The target was human CHCHD7 (coiled-coil-helix-coiled-coil-helix domain-containing protein 7). The site was a largely helical surface that included a short loop, and the binder was an antibody Fv. Every structure and binding outcome here was computed, and none was measured.

Target sequence: MPSVTQRLRDPDINPCLSESDASTRCLDENNYDRERCSTYFLRYKNCRRFWNSIVMQRRKNGVKPFMPTAAERDEILRAVGNMPY

Starting design: VH: EVQLVESGAEVKKPGSSVKVSCKASGGTFSSYAISWVRQAPGQGPEWMGMIIPIFFNAKYAQKFQGRVTITADDFAGTVYMELSSLRSEDTAMYYCAREDWSKFDYFDVWGKGTTVTVSS VL: QSVLTQPPSVSAAPGQKVTISCSGSSSNIGNNYVNWYQQLPGTAPKLLIYDNNKRPSGIPDRFSGSKSGTSATLGITGLQTGDEANYYCGTSDRSLSAGVVFGGGTKLTVL

Numbering runs sequentially along each chain, and binder residues are marked VH or VL. In the starting model, CDR-H2 lay against the target's helices, with VH F55 on target S20, S23 and Y44. In CDR-H3, VH W101 covered target F41, Y44 and K45, while nearby residues engaged target R34. In the target's loop, Y32 met VH M50, N57 and K59, and D33 paired with VL R94.

## Round 1: VH E99S

The edit of E to S at VH position 99, in CDR-H3, probably made a poorer predicted binder than the starting design, which remained the parent sequence. The glutamate had formed a salt bridge with target R34, and with serine the complex could not be modelled reliably. Serine may have been too small, as well as uncharged, to replace it.

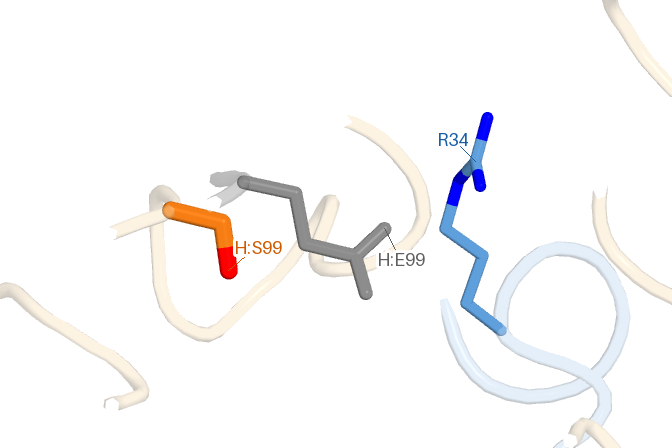
VH E99S is shown near target R34, with the old side chain in gray, the new one in orange and the target residue in blue. Only one of the repeated predictions is pictured each time, with dashes for its possible hydrogen bonds; the text goes by what most predictions agree on, which may be fewer bonds.

## Round 2: VH E99N

With E to N at VH position 99, the design ranked about level with the parent sequence, and the edit was not kept. Asparagine made no consistent target contact, but VH D105 took up a salt bridge with target R34, and VH F55 reached target L27. A second acid may thus have compensated for the missing glutamate.

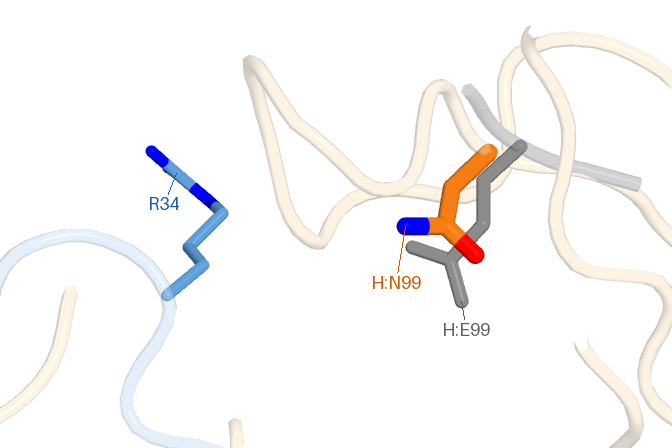
VH E99N is shown beside target R34.

## Round 3: VH F55V

Changing F to V at VH position 55, in CDR-H2, was predicted to weaken binding greatly. The phenylalanine ring had rested against target S20, S23 and Y44, whereas the valine variant had no dependable placement. A short, branched side chain probably could not span that surface. Phenylalanine stayed.

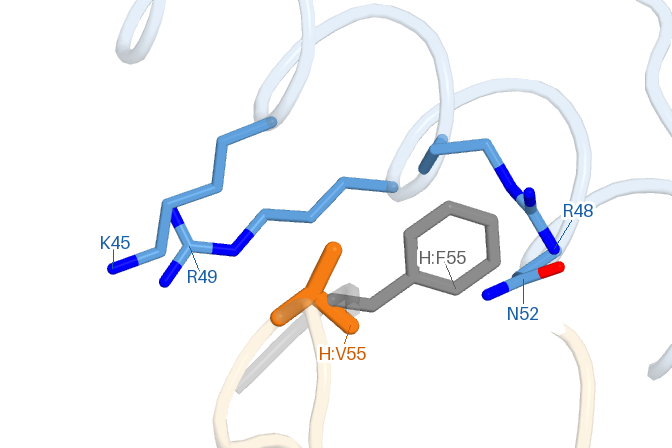
VH F55V is shown with the old binder laid onto the new pose, near target K45, R48, R49 and N52.

## Round 4: VH E99D

The variant with E to D at VH position 99 outperformed the parent sequence in silico and replaced it. Both acids formed a salt bridge with target R34, so the contacts alone did not explain the gain. Aspartate is one methylene shorter and may have held its charge in place with less flexibility. The neutral result for asparagine, similar in size but uncharged, suggested that length and charge both mattered.

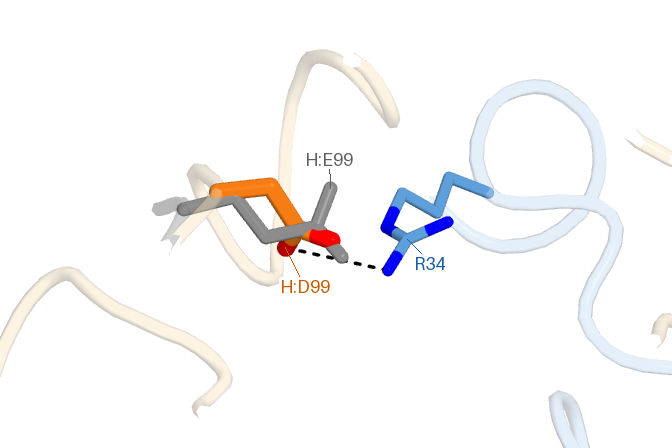
VH E99D is shown with target R34.

## Round 5: VH K59W

An edit of K to W at VH position 59, in CDR-H2, ranked lower and was dropped. Lysine had lain against target Y32, but tryptophan met target N52 and M56 in a different binding pose. The bulky indole may not have fitted beside the target's loop in the original arrangement.

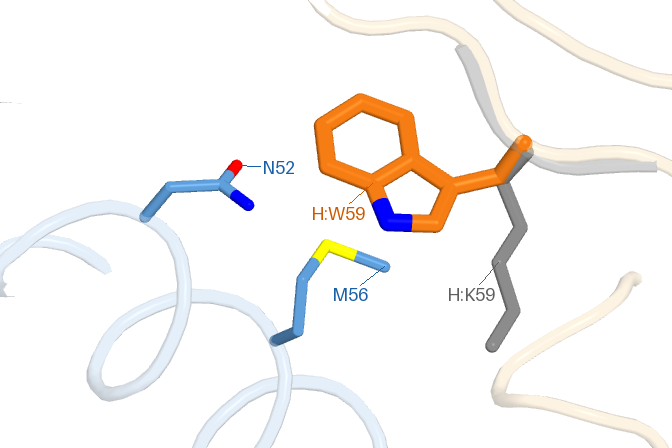
VH K59W is shown near target N52 and M56, with the old binder superimposed on the new pose.

## Round 6: VH N57L

With N to L at VH position 57, also in CDR-H2, the design was expected to be a much weaker binder. Asparagine had touched target T24 and hydrogen-bonded to target Y32, and the leucine variant gave no trustworthy complex. Leucine's side chain cannot form hydrogen bonds, which suggested a need for polarity here. The parent sequence was unchanged.

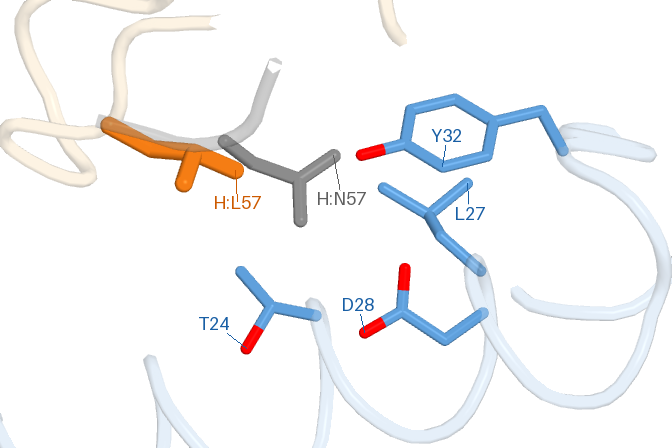
VH N57L is shown among target T24, L27, D28 and Y32.

## Round 7: VL A98R

The edit of A to R at VL position 98, in CDR-L3, underperformed badly in silico and was discarded. Alanine had sat against target N31, while arginine left the binding mode uncertain. There may have been too little room near the target's loop for a long, charged side chain.

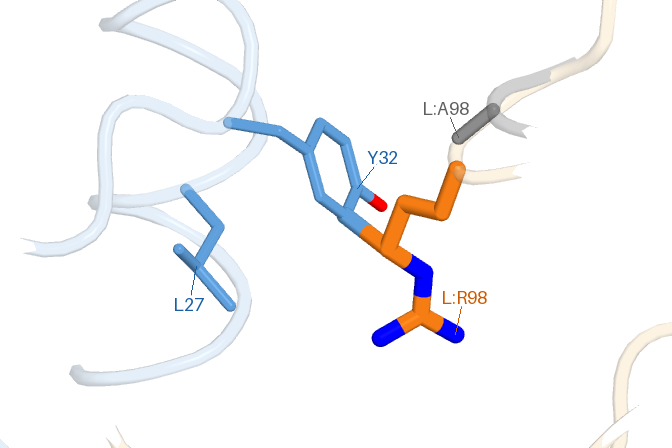
VL A98R is shown near target L27 and Y32, with the old binder overlaid on the new pose.

## Round 8: VH A58I

Changing A to I at VH position 58, in CDR-H2, gave a far poorer predicted binder, so alanine was retained. It had only grazed target Y32, and the isoleucine variant could not be placed with confidence. So slight a contact did not explain the loss. Added bulk might have disturbed the neighbouring VH N57 and K59, both of which met that tyrosine.

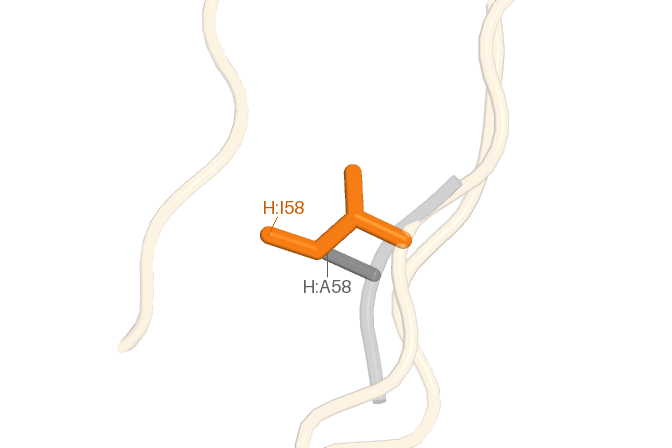
VH A58I is shown with no target residue close enough to be drawn.

## Round 9: VH F56A

The edit of F to A at VH position 56, in CDR-H2, was predicted to strengthen binding and entered the parent sequence. Phenylalanine had contacted target V4, T5 and L8, near the N-terminus, whereas alanine merely brushed L8. The contacts did not account for the improvement, although removing the ring may have eased crowding. Its proximity to the target had not meant that it helped.

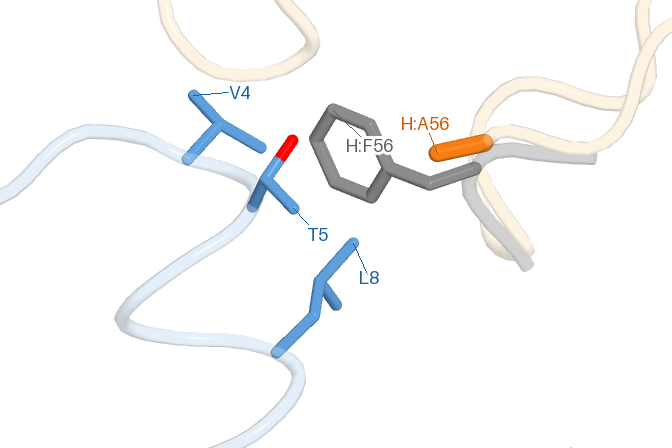
VH F56A is shown with target V4, T5 and L8.

## Round 10: VH S102Q and VL L96Q

Together, S to Q at VH position 102 in CDR-H3 and L to Q at VL position 96 in CDR-L3 ranked far lower, and neither was kept. VH Q102 still touched target F41 but lacked serine's hydrogen bond to target K45. VL Q96 only skimmed target N31, where leucine had made a backbone hydrogen bond.

Elsewhere, VH M50, N57 and W101 lost their packing against target Y32, T24 and K45, respectively, although VH F55, A56 and A58 gained contacts. The lost hydrogen bonds may have mattered, but neither edit could be blamed alone.

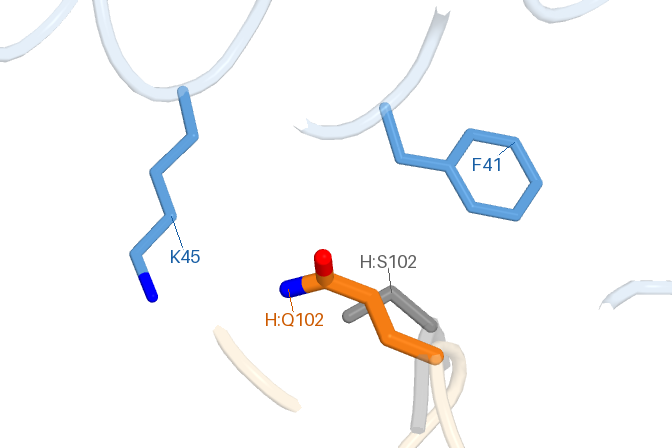
VH S102Q is shown beside target F41 and K45.

## Round 11: VH P53V and VL S92F

Pairing P to V at VH position 53 in CDR-H2 with S to F at VL position 92 in CDR-L3 left predicted binding about the same, and the parent sequence stood. Valine traded proline's faint contact with target L8 for one with target V4. Phenylalanine settled against target N31 and Y32, where serine had made no stable contact.

VH I52, A56 and D73 gained contacts, while VH K59 lost a hydrogen bond to target N31 and VH F75 left target R7. Gains and losses may have cancelled, but the separate effect of each edit was unknown.

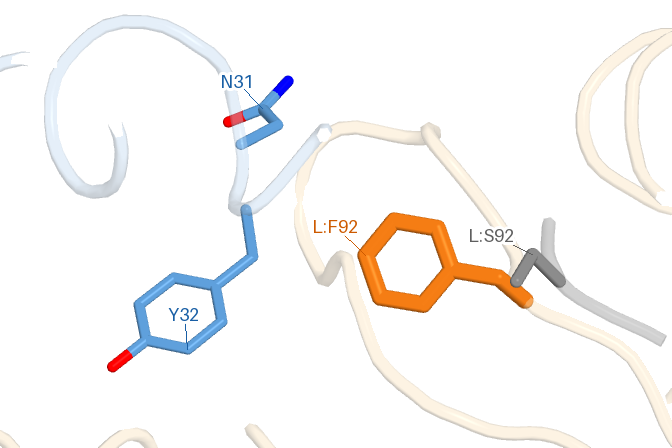
VL S92F is shown with target N31 and Y32.

## Round 12: VL S92W and VL S97Y

The CDR-L3 edits of S to W at VL position 92 and S to Y at VL position 97 produced a better predicted binder, and both were carried forward. Tryptophan leaned against target Y32, from a position where serine had lacked any steady partner. VL S97 had lightly touched target N31, but tyrosine made no lasting contact, and the hydrogen bond from VH K59 to target N31 disappeared. The new aromatic packing was a plausible source of the gain, though neither edit was tested alone.

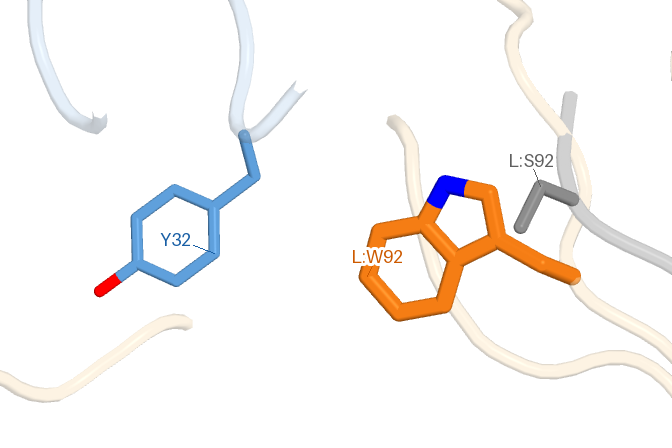
VL S92W is shown next to target Y32.

## Round 13: VH W101V

With W to V at VH position 101, in CDR-H3, the design ranked far lower and was set aside. Tryptophan had spanned target F41, Y44 and K45, but valine reached only F41. VH N57, F75 and S102 also lost packing contacts, while VH F55, F104 and D105 made new contacts. Valine was probably too small to cover the target's aromatic rings and adjoining lysine.

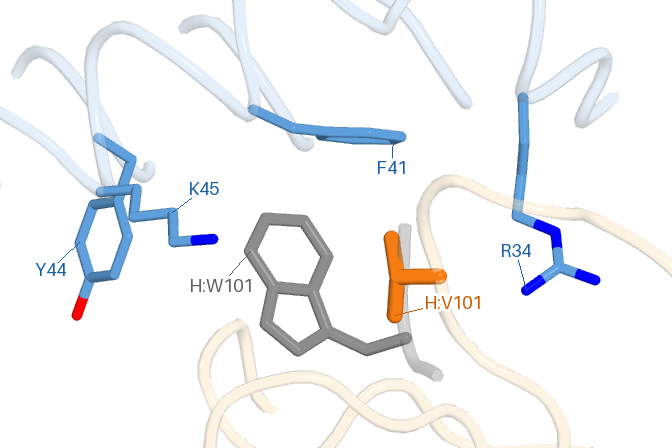
VH W101V is shown with target R34, F41, Y44 and K45.

## Round 14: VH W101F

The edit of W to F at VH position 101 underperformed the parent sequence in silico, so tryptophan stayed. Phenylalanine kept contact with target F41 and K45 and added a backbone hydrogen bond to target R34, but it missed target Y44. Among other shifts, VH D100 gained a salt bridge with target K45, and VL L96 lost its backbone hydrogen bond to target N31. The loss was smaller than with valine, suggesting that this patch favored a broad aromatic surface.

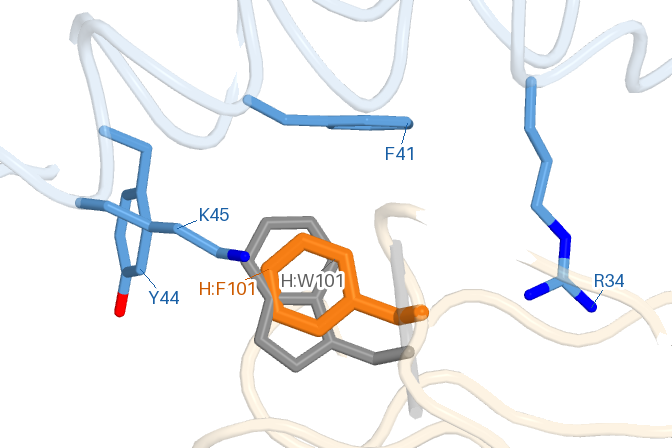
VH W101F is shown among target R34, F41, Y44 and K45.

## The best design

The best design came from round 12 and ranked far higher than the start. It carried VH E99D, VH F56A, VL S92W and VL S97Y.

Final sequence: VH: EVQLVESGAEVKKPGSSVKVSCKASGGTFSSYAISWVRQAPGQGPEWMGMIIPIFANAKYAQKFQGRVTITADDFAGTVYMELSSLRSEDTAMYYCARDDWSKFDYFDVWGKGTTVTVSS VL: QSVLTQPPSVSAAPGQKVTISCSGSSSNIGNNYVNWYQQLPGTAPKLLIYDNNKRPSGIPDRFSGSKSGTSATLGITGLQTGDEANYYCGTWDRSLYAGVVFGGGTKLTVL

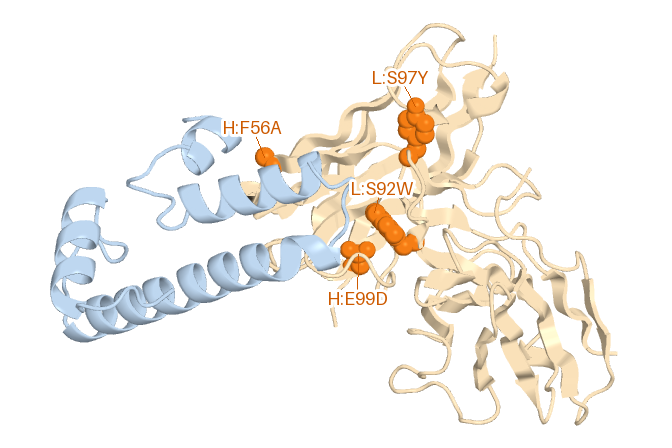
The whole final complex is shown with the target in pale blue, the binder in pale orange and the side chains that differ from the start as orange spheres.

## What the predictions favored

The final interface was modelled with confidence. On the helices, the predictions favored large aromatic side chains: tryptophan at VH 101 over target F41, Y44 and K45, and phenylalanine at VH 55 against target S20, S23 and Y44. Framework residues VH D73 and F75 also met target R7, but were never varied.

Around target Y32, they favored a hydrogen-bonding asparagine at VH 57, lysine over tryptophan at VH 59, and tryptophan at VL 92, tested only with tyrosine at VL 97. VL S95 and L96 made backbone hydrogen bonds to target N31, and VL R94 paired with target D33 and E35. Aspartate ranked best at VH 99, although its salt bridge was not among the final contacts, in which VH K103 and F104 held target R34.

The predictions preferred alanine to the larger residues tried at VH 56, VH 58 and VL 98. They argued against shrinking VH F55 or W101, placing leucine at VH 57, or combining glutamines at VH 102 and VL 96.